# Reshaping a minibinder against a DNA-directed RNA polymerase subunit

The target is a DNA-directed RNA polymerase subunit: MFVLVEMVDTVRIPPWQFERKLNDSIAEELNKKLANKVVYNVGLCICLFDITKLEDAYVFPGDGASHTKVHFRYVVFHPFLDEILIGKIKGCSPEGVHVSLGFFDDILIPPESLQQPAKFDEAEQVWVWEYETEEGAHDLYMDTGEEIRFRVVDESFVDTSPTGPSSAEAASSSEELPKKEAPYTLVVS

The starting binder is: QANVEVLSETPFFESLSEARIRELYEEFKRALSEDDFSSSYAGYGKKAFRALIAEIEAELERLQ

Co-folded model of the target and the binder:
């Protein structure tokens, strides 16, 4: 579920940090930028692993800050397709069962991936597996907090670039703009 | 949400020796217990960090 990702970035160190060791300042700035952040098509960044190369620093005229091109490795959550993970049910919606790993919550089991026959109980807001045995009908509820084992089927990244020319015009038309966007999601079975 | 140039991606344990994995385990356990050293990862990072430590423990058991 975790990978090492080699990255390159130019790190700006403000003048008031010059008295600190350079590697400590760089590590702090990299973690401020990346820790617990999604990088598009990479995954959820966890923490700096190591710095592999520091190029020469320079100071822009007028800026006063140091700029250093840094090569480093970052620990990233990026599970493989078909990887088996264990998580806990966070809740249910008509779209399926929502699962959490504790540190990552954007995981969906769609209804067609549930054990069949399955139905959504609107009153309880829960998916139910209704199965028959020789002793009668039984219900297995997909309850919040239950541990579940699942396989990664798909992933999705959303580019969170600032909206293009979405000027500050009034939203004069309908407000049917869907607004929930997770930058990184998994679909599982 | 963040942008950075990416050169490569490698499974976490693939390029690490057993000795390096043992060293990391001790470093990560110590960092998690220290108020100051691990605080820069914020509360969000602690759960992920614990999950990473658990994977390291499992790998060390497998390597015995």
């Amino acid at each position: 579920m975790f990978v090492l990702v080699e990255m390159v970035d130019t790190v700006r160190i403000p003048p008031w940090q010059f008295e600190r060791k350079l590697n400590d300042s760089i590590a702090e700035e990299l973690n401020k930028k990346l820790a617990n952040k999604v990088v598009y098509n990479v995954g959820l960044c966890i923490c700096l692993f190591d710095i592999t190369k520091l190029e020469d620093a320079y100071v822009f005229p007028g800026d006063g800050a140091s700029h250093t091109k840094v090569h480093f490795r970052y620990v990233v959550f990026h599970p493989f397709l078909d990887e088996i993970l264990i998580g806990k049910i966070k809740g249910c919606s008509p779209e399926g069962v929502h699962v959490s790993l504790g540190f990552f919550d954007d995981i969906l089991i769609p209804p067609e991936s549930l054990q069949q026959p399955a139905k959504f109980d609107e009153a309880e807001q829960v998916w139910v597996w209704e199965y028959e045995t020789e002793e009668g009908a039984h219900d297995l509820y997909m309850d919040t907090g239950e541990e579940i084992r699942f396989r990664v089927v798909d992933e999705s990244f959303v580019d969170t670039s600032p909206t293009g020319p979405s000027s500050a015009e009034a939203a004069s038309s309908s407000e049917e703009l869907p607004k929930k966007e997770a930058p990184y999601t998994l679909v599982v079975s | 949400q963040a942008n950075v140039e990416v050169l490569s991606e490698t499974p976490f344990f693939e390029s690490l020796s057993e000795a390096r994995i043992r060293e990391l385990y001790e470093e990560f356990k110590r960092a998690l217990s220290e108020d100051d050293f691990s605080s820069s990862y914020a509360g969000y990072g602690k759960k992920a960090f614990r999950a990473l430590i658990a994977e390291i423990e499992a790998e060390l058991e497998r390597l015995q």

All structures and binding outcomes here are computational predictions, and none has been measured.

## The paired strands and their flanking loops

The first mutant changes the binder's Ala2 to Met, Glu5 to Trp, Glu9 to Asp and Glu55 to Asp, and it underperforms the starting design in silico. Met2 touches target Lys37 but loses the backbone hydrogen bond to target Val38, while Trp5 keeps its backbone pairing with target Val8 without packing against it. Both aspartates seem too short: Asp9 loses target Val3 and His78, and Asp55 loses target Met1. The starting design remains the template, the best so far, on which each new mutant is built.

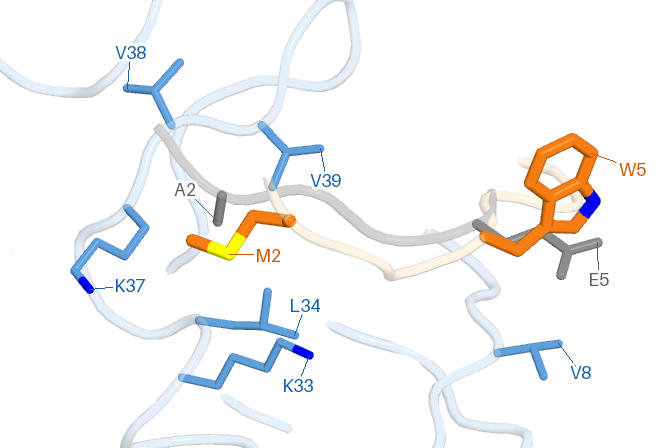
Ala2 to Met and Glu5 to Trp near target Val8, Lys37 and Val38, with old side chains gray, new ones orange and target residues blue. Dashes in these pictures mark polar contacts in a single prediction; the text goes by what most predictions agree on, which may be fewer bonds.

Glu5 to Met with Pro11 to Tyr also underperforms. On the binder's strand, Met5 still pairs with and leans on target Val8, and Tyr11 meets target Phe80 as proline did. The contacts leave the decline unexplained.

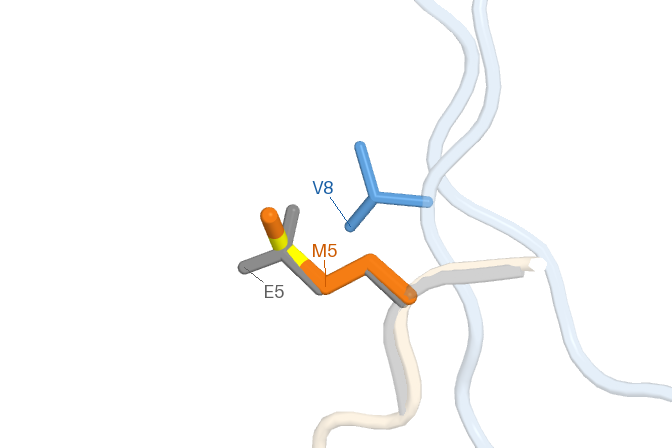
Glu5 to Met beside target Val8.

Combining Gln1 to Val, Asn3 to Arg, Phe12 to Tyr and Leu24 to Val gives a mutant that underperforms in silico. The binder's N-terminus trades hydrogen bonds to target Val38, Thr160 and Lys33 for packing on target Tyr40 and Pro183 and a salt bridge to target Asp159. Tyr12 and Val24 keep their partners, though the tyrosine brings a hydroxyl to a greasy patch, a possible cost.

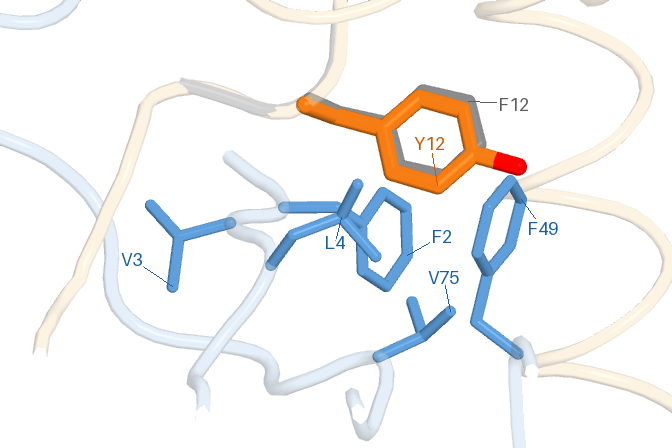
Phe12 to Tyr among target Phe2, Leu4, Phe49 and Val75.

Val4 to Leu, Glu5 to Tyr, Ala48 to Ile and Ala51 to Met together underperform by a wide margin. Leu4 and Ile48 find no new partners, Tyr5 stops packing on target Val8, and Met51 loses target Phe2. Hydrogen bonds to target Val38 and Lys33 also disappear. The two alanines sit where the binder's second helix meets target Phe103, so extra bulk may stop it settling closely.

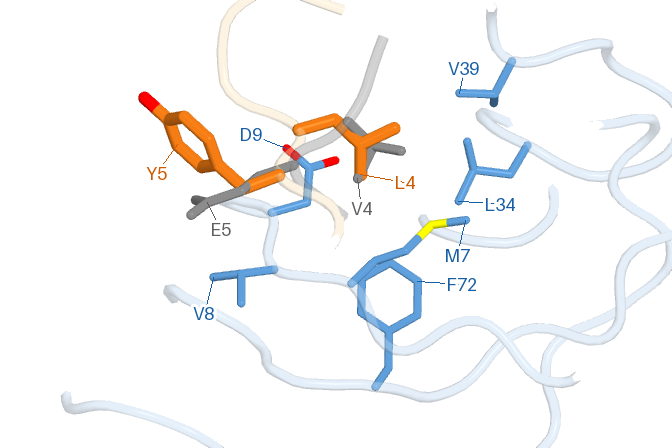
Val4 to Leu and Glu5 to Tyr near target Met7, Val8, Asp9 and Val39.

The mutant with Thr10 to Val, Pro11 to Phe, Tyr41 to Ala and Ala48 to Glu likewise underperforms heavily. Val10 and Phe11 preserve the strand's contacts, and Ala41 gives up only a glancing touch on target Cys47. Glu48 is my suspect, since it sets a charge against the target's hydrophobic Ile46 and Phe103, but it is not tested alone.

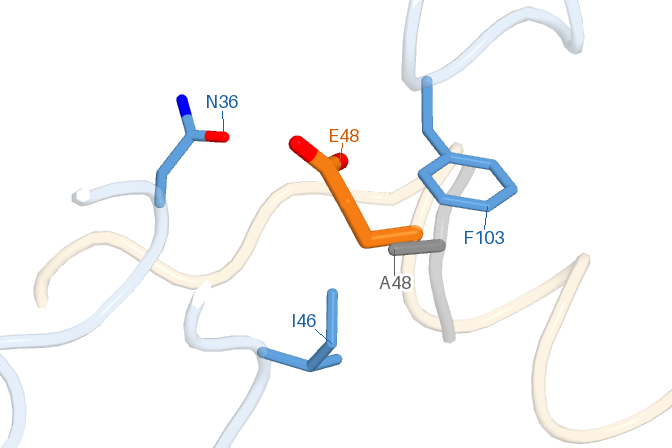
Ala48 to Glu beside target Ile46 and Phe103.

With Glu9 to Ile, Phe12 to Leu and Phe49 to His, the binder performs on a par with the template, which stays. Ile9 exchanges its contact with target His78, hydrogen bond included, for packing on target Val42. Leu12 holds target Phe2 and Leu4 but falls short of target Phe49 and Val75, so a ring appears dispensable here. Binder position 49 has no steady partner either way.

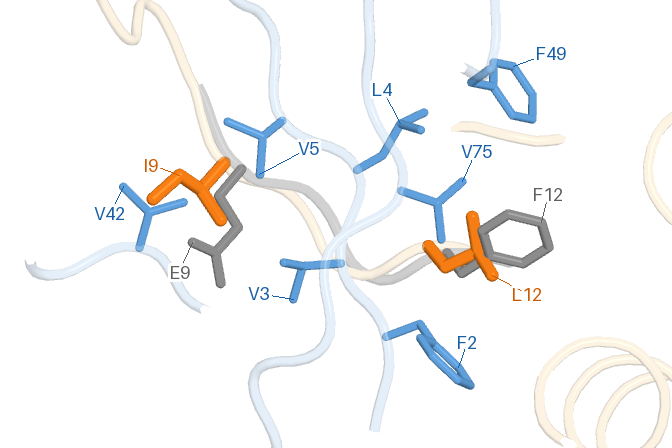
Phe12 to Leu and Glu9 to Ile near target Phe2, Leu4, Val5 and Val42.

Glu5 to Asp plus Phe12 to Trp underperforms in silico. Asp5 behaves like the glutamate, but Trp12 loses both its packing and its backbone hydrogen bond with target Phe2. The indole may be too large to let the backbones stay paired.

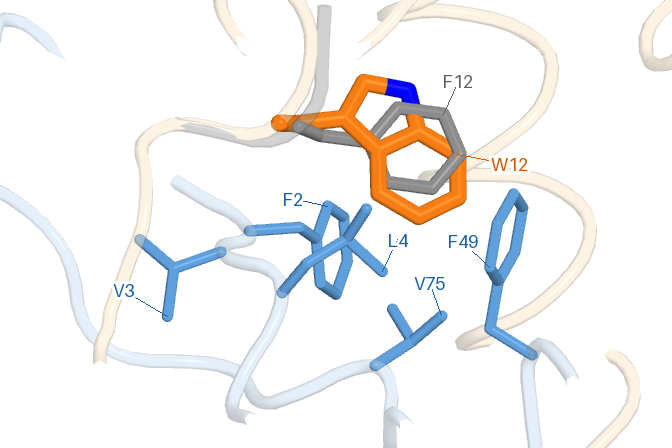
Phe12 to Trp among target Phe2, Leu4, Phe49 and Val75.

Ala2 to Pro with Ser38 to Ala outperforms the template and replaces it. Pro2 gives up the backbone bond to target Val38 and rests against target Lys33, Leu34 and Lys37, perhaps also stiffening the N-terminus. Binder residue 38 has no consistent contact before or after, though it could matter through the shape of its loop.

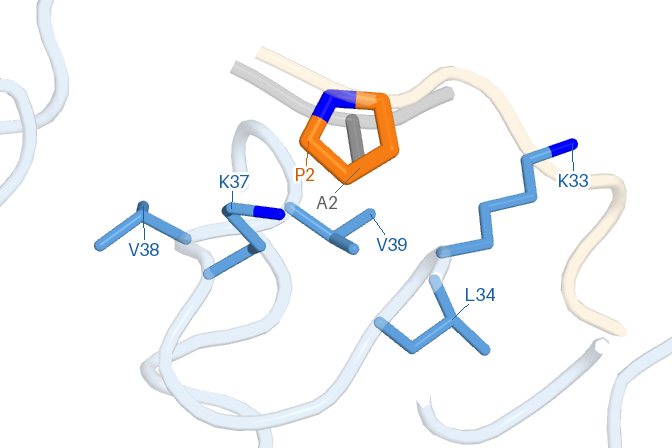
Ala2 to Pro near target Lys33, Leu34, Lys37 and Val38.

## The helical face and the ends of the strand

Lys47 to Leu, Phe49 to His and Glu55 to Ala, all in the second helix, leave predicted performance level, and none is kept. Leu47 lies on target Gly102 and Phe103 as lysine did, and His49 preserves a contact that the template now makes with target Cys47. Ala55 removes a like charge near target Glu83 but loses target Met1, effects that may cancel.

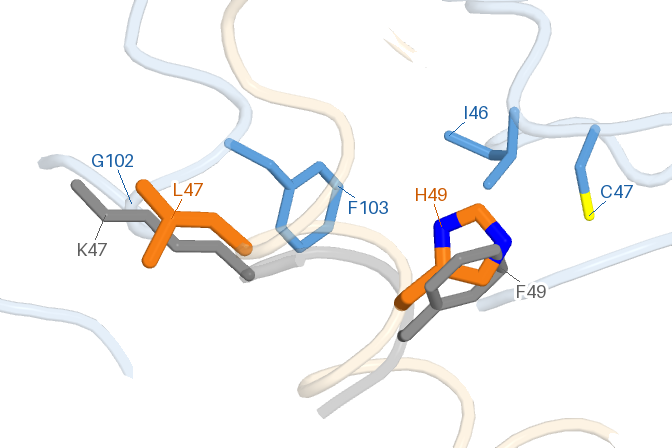
Lys47 to Leu and Phe49 to His near target Cys47, Gly102 and Phe103.

Glu9 to Ile, Tyr41 to Gln and Lys47 to Glu make a mutant that also ties with the template and is set aside. Ile9 keeps target Val3 and Val5 without the bond to target His78, and Gln41 only grazes the surface. Glu47 retains lysine's partners despite the reversed charge, suggesting that the side chain's carbon stem does the packing.

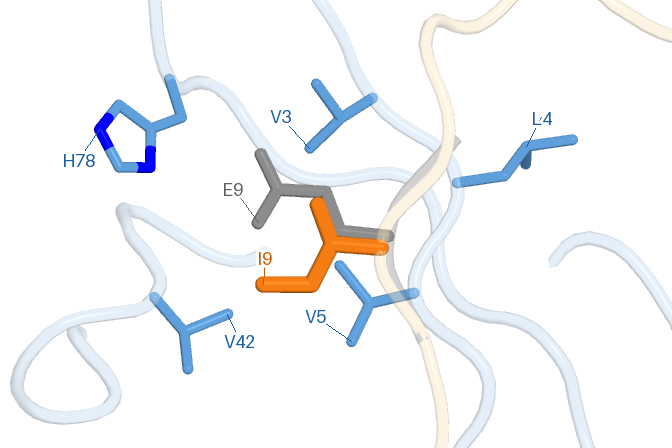
Glu9 to Ile near target Val3, Val5 and His78.

Val4 to Met, Phe12 to Leu, Tyr41 to Asn and Phe49 to Met jointly outperform the template, and all carry forward. Flexible Met4 adds target Leu34 to its contacts with target Met7, Asp9 and Val39. Leu12 again releases target Phe49 and Val75, Asn41 has no lasting contact, and Met49 stays on target Cys47. Binder Phe28 and Tyr44 now reach that cysteine too, with Tyr44 also hydrogen bonding to target Asn31, while Pro2 loses its packing. The gain may therefore owe something to the helices reseating.

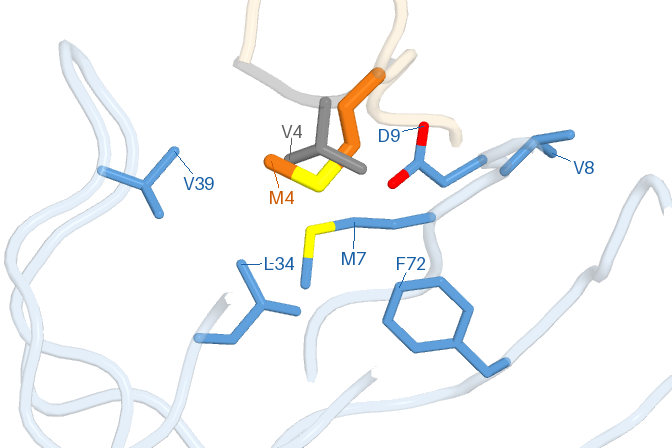
Val4 to Met among target Met7, Asp9, Leu34 and Val39.

## Around the target's Cys47 and Phe49

Leu24 to Ala with Tyr44 to Ile outperforms in silico and becomes the template. Ala24, in the first helix, still touches target Phe49. Ile44 packs on target Asn31 and Cys47 but sheds tyrosine's hydrogen bonds to target Asn31 and Leu48 and its contact with target Ala35. Smaller side chains may permit a closer fit, since binder Arg20 now reaches target Phe49, Leu16 reaches target Leu4, and Ser8 hydrogen bonds to target Glu6.

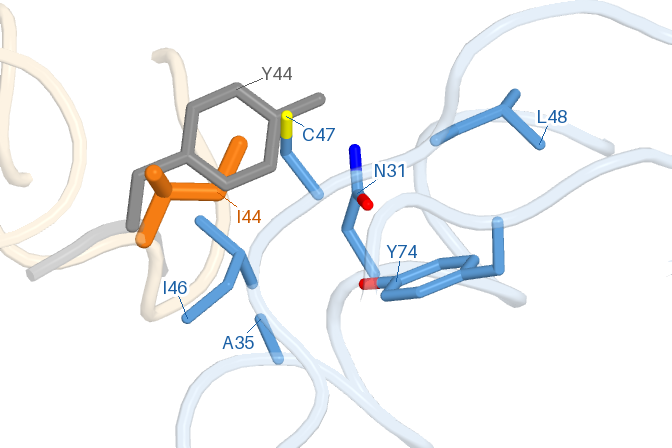
Tyr44 to Ile near target Asn31, Ala35, Cys47 and Leu48.

The mutant carrying Leu7 to Arg, Ala31 to Arg and Gly45 to Met outperforms that template and takes its place. Arg7 keeps the strand's pairing with target Glu6 and its packing on target Glu6 and Val8. The other swaps engage previously idle positions: Arg31 hydrogen bonds to the backbone of target Leu48, and Met45 covers target Ala35, Asn36 and Ile46. Binder Asn41 also gains a bond to the backbone of target Ala35, although Ala42 loses its contacts. The added reach plausibly helps, but no single swap can take the credit.

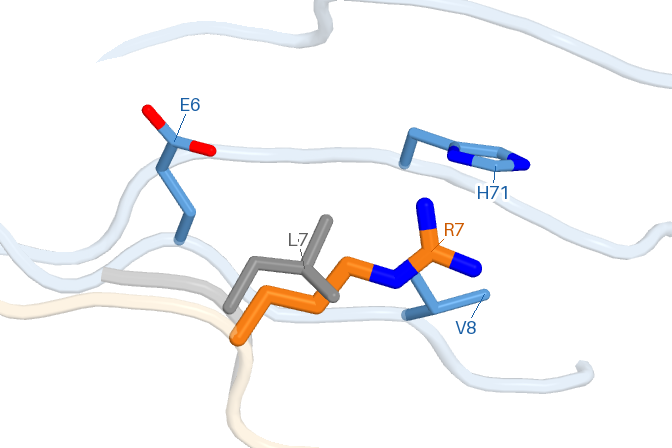
Leu7 to Arg beside target Glu6, Val8 and His71.

Glu9 to Gln together with Phe28 to Arg underperforms. Gln9 keeps all of glutamate's contacts, whereas Arg28 merely brushes target Cys47 and Phe49, where the ring had packed. Binder Arg31 also loses its bond to target Leu48. Putting a charge in place of that hydrophobic cover is the likelier cause.

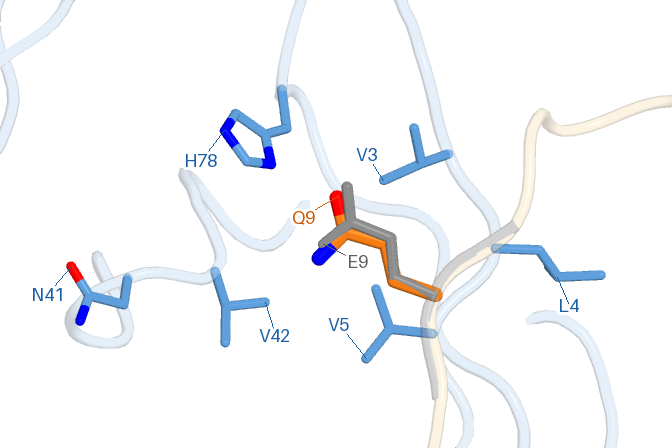
Glu9 to Gln near target Val3, Val5 and His78.

Asn41 to Phe with Lys47 to Phe underperforms in silico. Phe41 still touches target Asn36 but cannot reproduce asparagine's hydrogen bond to the backbone of target Ala35, which may account for the decline. Phe47 gains nothing beyond the existing contact with target Gly102.

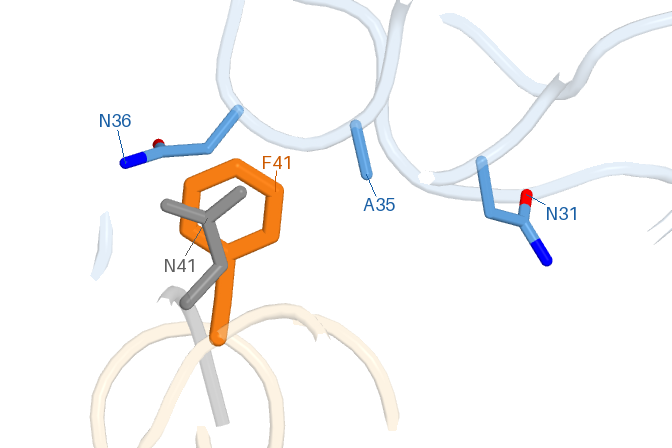
Asn41 to Phe near target Asn31, Ala35 and Asn36.

## What the target wants

The best design is the template that acquired Arg7, Arg31 and Met45. It far outperforms the start in silico, and its interface is predicted with confidence.

Its sequence is: QPNMEVRSETPLFESLSEARIREAYEEFKRRLSEDDFASSNAGIMKKAMRALIAEIEAELERLQ

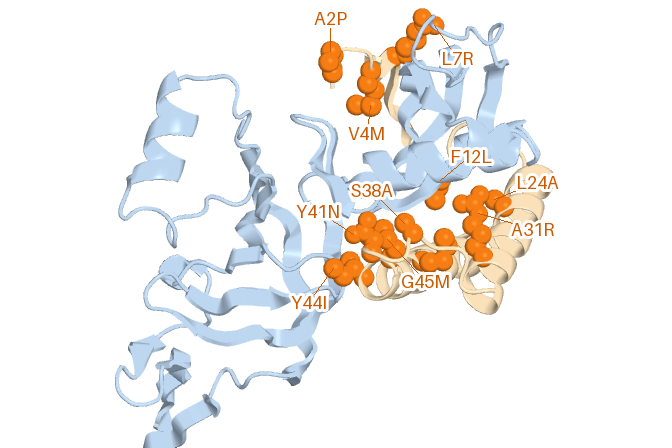
The final complex, with the target pale blue, the binder pale orange and side chains that differ from the start as orange spheres.

The predictions favor a binder whose backbone, from residue 5 to 12, pairs with the target's Phe2, Leu4, Glu6 and Val8. Methionine at binder position 4 and leucine at 12 suit the hydrophobic patches at either end, while position 9 seems to accept glutamate or isoleucine.

On the helices, they favor binder Phe28 and Met49 against target Cys47, Ala24 against target Phe49, Ile44 near target Phe103, and Met45 over target Ile46. Alanines at binder positions 48 and 51 lie close against target Phe103, with Leu52 on target Phe2 and Val75. Binder Arg31 and Asn41 supply hydrogen bonds to the target's backbone, and Arg20 forms a salt bridge with target Asp50.

Since every swap came in company, the cautions are inferences. The predictions argue against bulk or charge at binder position 48, bulk at 51, tyrosine or tryptophan at 12, arginine at 28, phenylalanine at 41, and replacing Glu5.